Substitutions in an antibody Fv designed against a Bacillota protein

The target is a pyridoxamine 5'-phosphate oxidase family protein from Bacillota, or possibly one domain of it. The site combines a short stretch of strand with nearby helices and loops, and it offers hydrophobic side chains, aspartates and lysines.

Target sequence: MRRRDREIKEFNEILQVILDCDSLVLGLNDEGYPYLVPLNFGMDIEDGQLYLYFHCAKEGKKLDLIQKDNRATFEMDRAHQLVLNDEKMSCTMEYESVTGKGFIEIVSEDKKIKGLKILMKHYHVSEFPFSLKPVKNTTVFRLKVIELKGKRRKVSVK

Starting binder: VH: EVKLVESGGGLVQPGGSLTLSCATSGFNVFILHMYWVRQTPEKRLEWVAYIKYMSLEIYYSDAVKGRFTISRDNAKNTLFLQMSRLKSEDTAVYYCARGQNRALGYWGQGTSVTVSS VL: DVVMTQTPLSLPVSLGDQASISCRSSQSVLSIDGDNILHWYLQKPGQSPKLLIYKASNRASGVPDRFSGSGSGTDFTLKISRVEAEDLGVYFCSQTLNEAPITFGGGTKLEIK

Folding the sequences together gives this model.
């Protein structure tokens, strides 16, 4: 097993990979098979605790599953690059990835605009006038992250 | 245990420079908001600089903008304030602080800076 | 900038008295999330400031329950139900509504009559 030679050991580097990703796949418990949902996310750190923020419609399968079991996992990855070495006759895909787990919390109505700003800030949209109409039709939830693992494959010769 | 210790203060002439350090322990400085606040001889508290977690945003008070630079060295768990073109108005006790609950939850004991000819 | 005005500037008390300190901001410090982003600090003689109350009414860890904060918008009050010798010092209010700029009140000195 060679999983450890690709591990990102520094916590601060894992956080940088998260910041540089634009979406993730959220895994929810669904009676024997995981339910997988690709989502845009925003990152916020509150007093050293990592949260990932999401939004969705007011109703739906993901909210039903969250109500039954708020444990969740996620995976994100980026920076995919194919590297060829003609002399070694090899082909390697470079990448960075983060997996993790935590507990989902529904963001209360009075904190929903904060959550939406966190989402927009992740995509470098800093000034967005919010209308009450679209906001009231949206559920904001967040993952309180309790575990992170980062991986990096980089084969560039220096 | 959360600990912050400032150092690097002293006596300097107007127009001079100093670099203040804040050695931290008991937390990861990279994932927290960090602050410099000064207390004047008249005992007023004045915010100086703010660096957000992961250095995502940096802010300075108007009194120091363009003259002071906040930074951190995450490997050493240390916050810095580089001060240049110092004025008599910069005379103060300088505190570093760590954010908690949107407030300045933890403070060092301070380091004294005197700008005098 | 949001100007913070504290009253009184000096508050002489006897031990065991109730004390009340006012902080007024020039603009509302109520966030869009419904939190009042106003904080109270105590600086004891010869020490650095220490957080007492965050977000108007929440006691920081280790702060005795004789300290309470109240108020909303622009008007805030710190109360000490029974003053003890260890409570003497200078009290500052501060706001961090927009993360920066951060502003402080001028301080209120709590001292023995």
């Amino acid at each position: 097993m060679r999983r450890r030679d690709r591990e990102i050991k520094e916590f601060n580097e894992i956080l940088q990979v998260i910041l540089d990703c634009d979406s993730l796949v959220l895994g929810l418990n669904d009676e024997g098979y995981p339910y997988l949902v690709p989502l845009n996310f925003g990152m916020d750190i509150e007093d050293g605790q990592l949260y990932l923020y999401f939004h969705c419609a007011k109703e739906g399968k993901k909210l039903d599953l969250i109500q039954k079991d708020n444990r969740a996992t996620f995976e994100m990855d980026r920076a995919h690059q194919l590297v060829l070495n003609d002399e070694k006759m090899s082909c390697t895909m470079e990448y960075e990835s983060v997996t993790g787990k935590g507990f989902i919390e529904i963001v209360s109505e009075d904190k929903k605009i904060k959550g939406l700003k966190i989402l927009m800030k992740h995509y470098h949209v800093s000034e967005f006038p919010f209308s009450l109409k679209p906001v009231k039709n949206t559920t904001v939830f967040r993952l309180k992250v309790i575990e992170l693992k980062g991986k990096r494959r980089k084969v560039s010769v220096k | 245990e959360v600990k912050l210790v400032e150092s690097g203060g002293g006596l300097v002439q107007p127009g001079g420079s100093l670099t203040l350090s804040c050695a931290t322990s008991g937390f990861n400085v990279f994932i927290l908001h960090m602050y410099w606040v000064r207390q004047t001889p008249e005992k007023r508290l004045e915010w100086v600089a703010y660096i957000k977690y992961m250095s995502l945003e940096i802010y300075y008070s108007d009194a120091v903008k363009g003259r002071f630079t906040i930074s951190r060295d995450n490997a050493k768990n240390t916050l810095f304030l580089q001060m240049s073109r110092l004025k008599s108005e910069d005379t103060a006790v300088y505190y570093c602080a760590r954010g908690q609950n949107r407030a300045l939850g933890y403070w060092g004991q301070g380091t004294s800076v005197t700008v005098s000819s | 900038d949001v100007v913070m005005t504290q009253t009184p500037l000096s508050l002489p008390v006897s031990l065991g008295d109730q004390a009340s300190i006012s902080c007024r901001s020039s603009q509302s410090v109520l966030s869009i999330d419904g939190d009042n982003i106003l904080h109270w600090y105590l600086q004891k003689p010869g020490q650095s400031p220490k957080l007492l109350i965050y977000k108007a009414s929440n006691r920081a860890s280790g702060v005795p329950d004789r300290f309470s904060g109240s108020g909303s918008g622009t008007d805030f009050t710190l109360k000490i139900s029974r003053v003890e010798a260890e409570d003497l010092g200078v009290y500052f209010c501060s706001q961090t509504l927009n993360e920066a700029p951060i502003t402080f009140g001028g301080g209120t000195k709590l001292e023995i009559k």

HC and LC mark the binder's heavy and light chains, each numbered sequentially, and residues without a prefix belong to the target. All structures and binding outcomes here are computed, and none has been checked by experiment. Each step modifies the best design so far, called the template, and is judged against it.

Problem: A colleague thinks HC I31→L + LC D35→N binds more poorly than the starting template. Does the prediction agree?

Solution: Yes, predicted binding is far poorer. In the template, HC I31 in CDR-H1 nestles against F11, I45 and G48, while LC D35 in CDR-L1 forms a salt bridge with K111. Leucine branches differently and asparagine has no charge, so either could matter, but the variant cannot be placed reliably enough to tell.

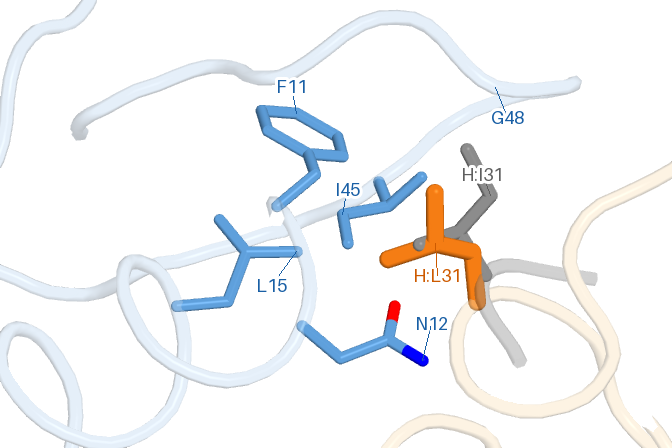
HC I31→L near target F11, I45 and G48, with the old side chain gray, the new one orange and target residues blue. Each close-up shows one of several predicted models, with close polar atoms joined by dashes; only those that persist from model to model count as bonds in the text.

Problem: Is HC Y53→E + HC N101→D neutral for binding?

Solution: No, it is predicted to be highly detrimental. HC Y53 in CDR-H2 lies against D44 and I45, hydrogen bonding to D44 and the I45 backbone. The backbone of HC N101 in CDR-H3 hydrogen bonds to D47. No dependable complex emerges for the variant, plausibly because both new carboxylates would face target aspartates and the aromatic ring is gone.

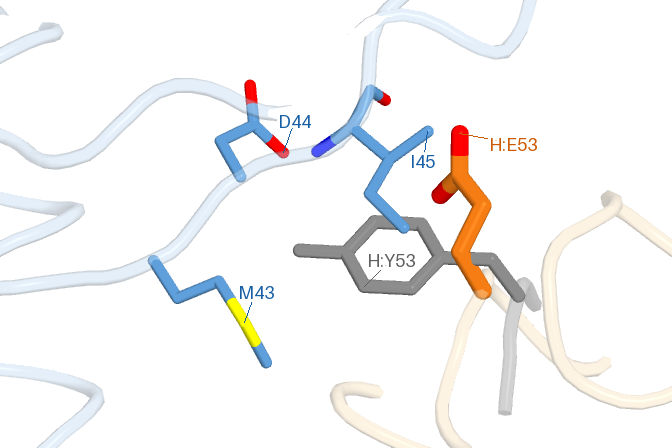
HC Y53→E beside target M43, D44 and I45.

Problem: In brief, what is the effect of HC N101→Y + LC D33→N on binding?

Solution: Strongly negative, by prediction. Tyrosine may be too bulky where HC N101 meets D47. Neutralising LC D33, which rests against K111 and K114, may also weaken attraction to those lysines. Both ideas rest on the template, since the variant's placement is uncertain.

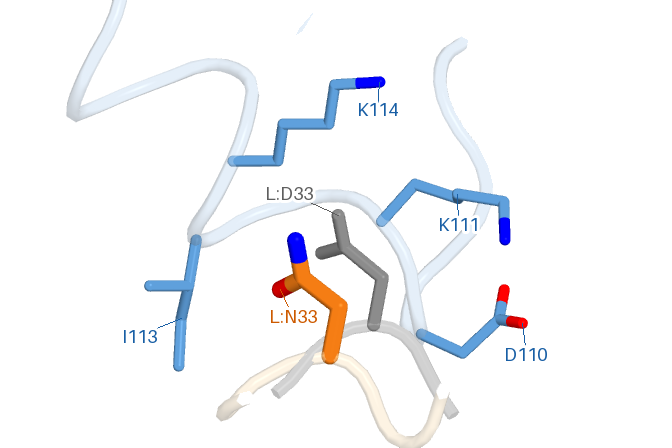
LC D33→N with target D110, K111, I113 and K114.

Problem: Could HC Y53→V + HC G99→Y give a tighter hold?

Solution: No, the modelled hold is far looser, with no convincing bound arrangement. Valine cannot reproduce the reach or side-chain hydrogen bonds of HC Y53 at D44 and I45. HC G99 only grazes D47, and a large ring in place of this glycine might distort CDR-H3.

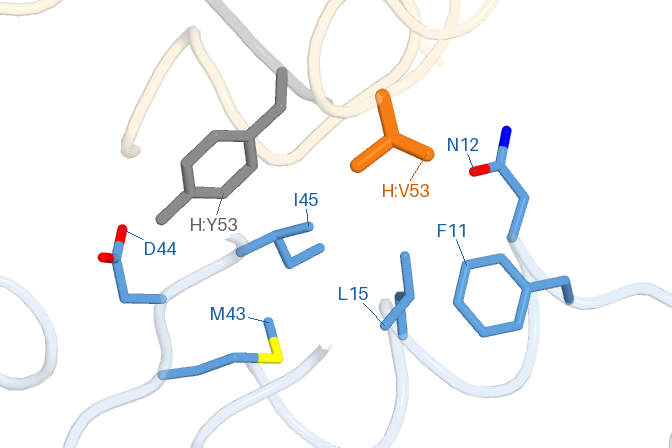
HC Y53→V among target residues including F11, M43, D44 and I45.

Problem: Is HC N28→D + LC I32→R affinity-enhancing, affinity-reducing or affinity-neutral?

Solution: Sharply affinity-reducing in the prediction. HC N28 hydrogen bonds to N12, and LC I32 makes hydrophobic contact with I113. The new contacts cannot be established, but aspartate loses the amide's donor group, and arginine would bring positive charge toward a region containing K111 and K114.

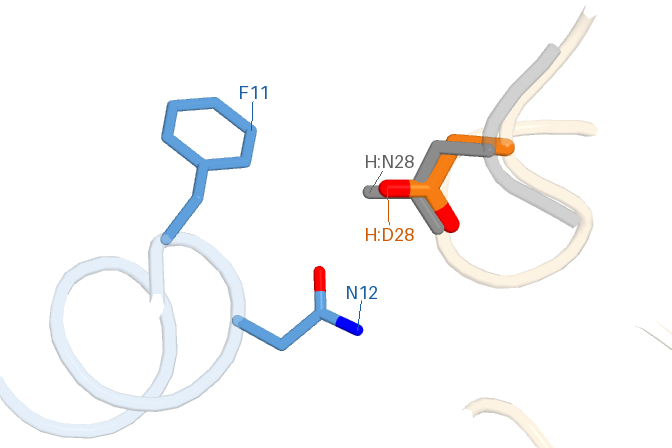
HC N28→D, overlaid on the template's pose, near target F11 and N12.

Problem: Is HC L32→S + HC Y53→F tolerated without loss of affinity?

Solution: No, much of the predicted affinity is lost, and the starting design remains the template. Serine shrinks the side chain that leans on D47, while phenylalanine removes the hydroxyl from the residue that hydrogen bonds to D44 and I45. Either loss might explain why the variant finds no reliable position on the target.

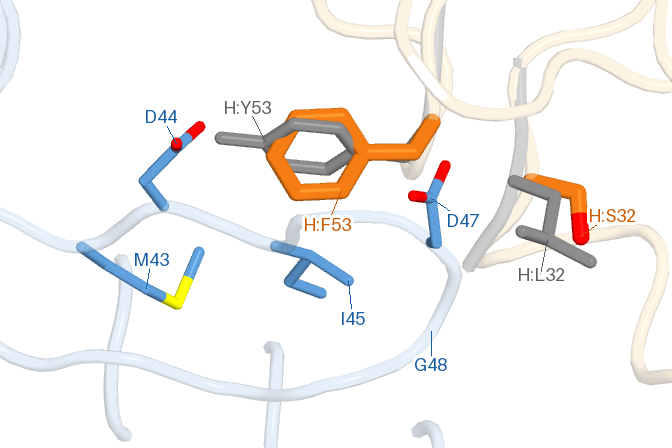
HC L32→S + HC Y53→F, overlaid on the template's pose, with target D44, I45, D47 and G48.

Problem: My colleague expects HC H33→N + LC I37→L to bind more poorly than the template. Is that so?

Solution: No, it is predicted to bind more strongly and becomes the template. Neither position, in CDR-H1 and CDR-L1 respectively, touches the target consistently before or after. Elsewhere, LC D33 gains a salt bridge with K114 as LC D35 loses its own with K111. The loops may have settled differently, but this exchange does not clearly explain the gain.

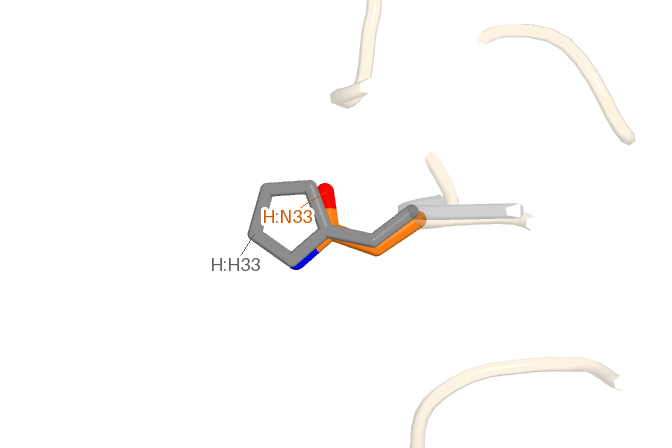
HC H33→N, with no target residue near enough to be drawn.

Problem: Is HC Q100→T + LC D35→E a neutral change?

Solution: No, it is computed to be detrimental, so the template stays. HC Q100 in CDR-H3 sits against D47, which the shorter threonine hardly reaches. LC E35, like the aspartate it replaces, makes no lasting target contact. Lost packing without compensation is a reasonable reading, though the substitutions are not tested separately.

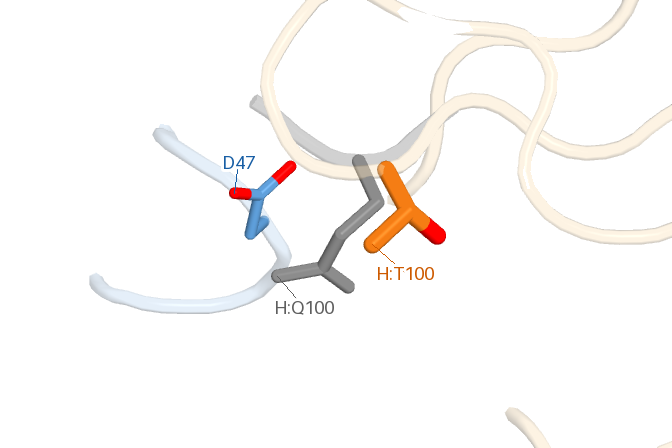
HC Q100→T beside target D47.

Problem: In a word or two, how does HC I31→R + LC I32→V affect binding?

Solution: Very negatively, according to the prediction. Arginine would put a long, charged side chain where HC I31 fits against nonpolar F11, I45 and G48. Valine would offer I113 less surface than LC I32 does. With no trustworthy structure for the variant, these remain inferences.

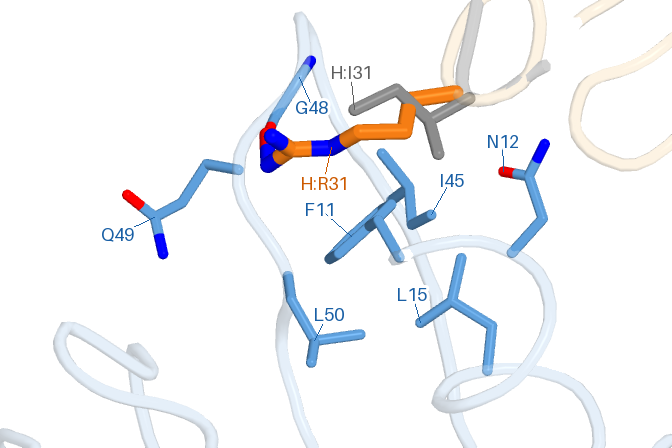
HC I31→R among target residues including F11, I45, G48 and L50.

Problem: Could HC L32→T + HC M54→F tighten the binder's grip?

Solution: No, the predicted grip is far weaker, and the bound geometry is unresolved. HC M54 in CDR-H2 fits among L15, L19, M43 and I45, a hydrophobic patch that may suit flexible methionine better than a rigid ring. Threonine may also be too short to preserve the contact of HC L32 with D47.

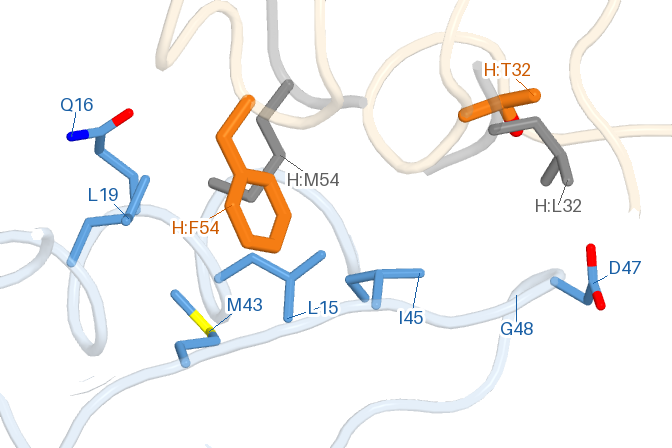
HC L32→T + HC M54→F with target L15, L19, M43, I45 and D47.

Problem: How would you categorise HC F30→Y + LC P101→V: affinity-enhancing, affinity-reducing or affinity-neutral?

Solution: Affinity-enhancing as modelled, and both substitutions enter the template. HC Y30 in CDR-H1 lies against N12 just as phenylalanine does. Neither proline nor valine at LC 101 in CDR-L3 has a steady target contact, and HC M54 loses its contact with I45. A more polar ring may suit N12, or removing proline may relax the loop, but the contacts leave the gain unexplained.

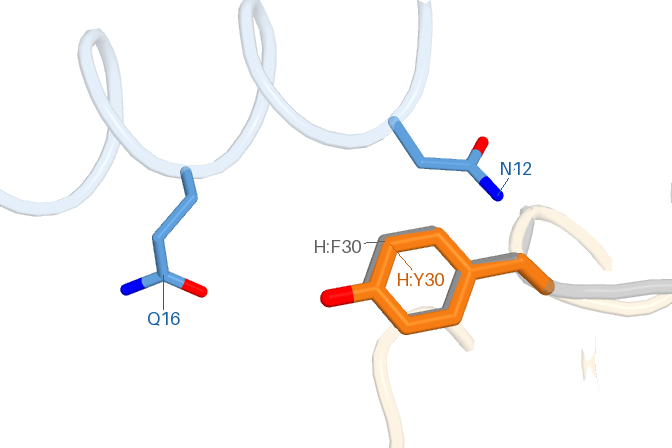
HC F30→Y near target N12 and Q16.

Problem: Can the template take HC Y30→I + HC L56→V without losing affinity?

Solution: No, predicted affinity falls, and the pair is dropped. HC I30 still meets N12, and HC 56 in CDR-H2 only brushes L19 with either side chain. However, the hydrogen bonds from HC N28 to N12 and from HC Y53 to the I45 backbone disappear, while HC M54 trades M43 for Q16. The smaller, beta-branched residues may shift how their neighbours sit.

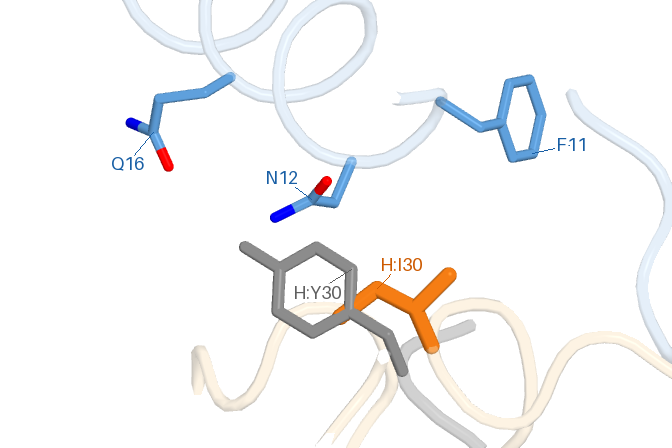
HC Y30→I with target F11, N12 and Q16.

Problem: Is it true, as a colleague suspects, that HC L32→F + LC D35→E weakens binding?

Solution: No, predicted binding is stronger, and this variant becomes the template. HC F32 covers D47 and G48, as leucine does by this stage, but with a broader side chain. LC E35 forms a salt bridge with K111 where aspartate has no steady contact, and HC M54 regains I45. Glutamate's extra reach may help, yet it makes no such bridge alongside HC Q100→T in the earlier template, so its value seems to depend on context.

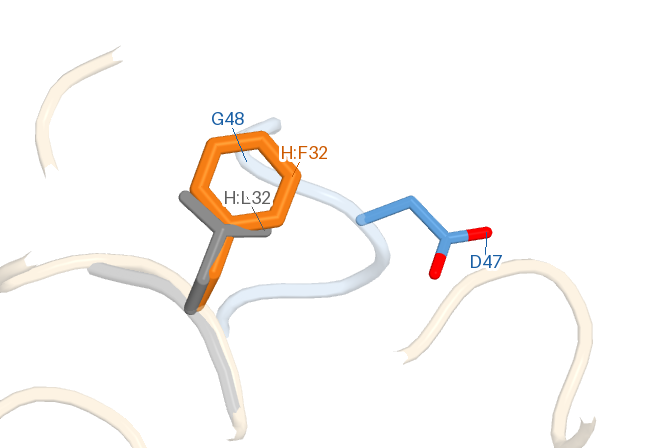
HC L32→F beside target D47 and G48.

Problem: As far as binding goes, is HC Y53→F + HC E57→Q neutral?

Solution: No, it is predicted to be detrimental and is not kept. HC F53 still rests on D44 and I45 but hydrogen bonds to neither. HC E57 in CDR-H2 forms a salt bridge with K121, which neutral glutamine scarcely touches. The lost polar interactions probably account for the decline, in unknown shares.

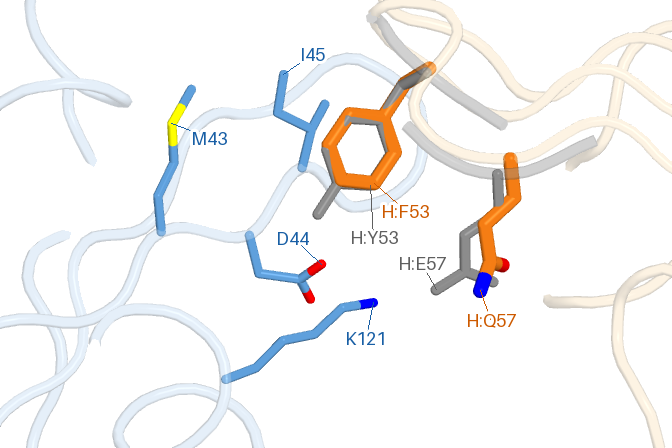
HC Y53→F + HC E57→Q with target M43, D44, I45 and K121.

The best design carries HC F30→Y + HC L32→F + HC H33→N + LC D35→E + LC I37→L + LC P101→V. Its interface is modelled with confidence, and its predicted binding is far better than that of the starting design.

Final binder: VH: EVKLVESGGGLVQPGGSLTLSCATSGFNVYIFNMYWVRQTPEKRLEWVAYIKYMSLEIYYSDAVKGRFTISRDNAKNTLFLQMSRLKSEDTAVYYCARGQNRALGYWGQGTSVTVSS VL: DVVMTQTPLSLPVSLGDQASISCRSSQSVLSIDGENLLHWYLQKPGQSPKLLIYKASNRASGVPDRFSGSGSGTDFTLKISRVEAEDLGVYFCSQTLNEAVITFGGGTKLEIK

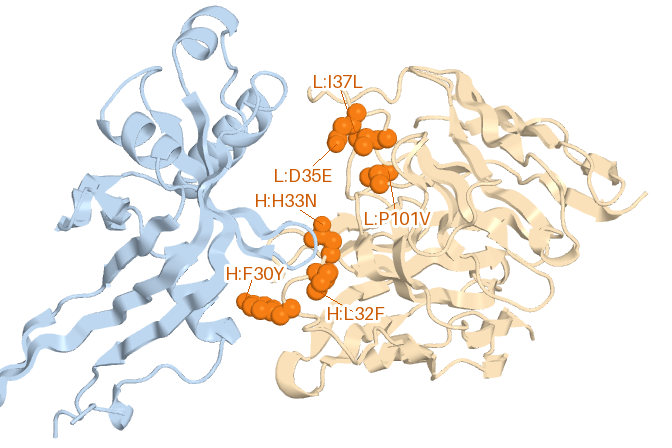
The final complex, with the target pale blue, the binder pale orange and side chains that differ from the start as orange spheres.

What does this target want from a binder? Since every step pairs substitutions, preferences at single positions are inferred. The predictions favor closely fitting hydrophobic side chains, with HC I31 against F11, I45 and G48, and HC M54 among L15, L19, M43 and I45. They favor tyrosine at HC 53, which both packs against the strand and hydrogen bonds to it. Around these, they favor an amide at HC 28 and a ring at HC 30 for N12, with HC F32, HC Q100 and the HC N101 backbone meeting D47. Acidic HC E57, LC D33 and LC E35 complement the target's lysines, while LC I32 covers I113.

The predictions argue against replacing HC Y53 or HC I31, putting a ring at HC 54, shrinking HC 32 or HC 100, adding bulk at HC 99 or HC 101, neutralising the acids that face lysines, and introducing charges beside like charges. They also reward attention to loop positions with no steady target contact, such as HC 33 and LC 37.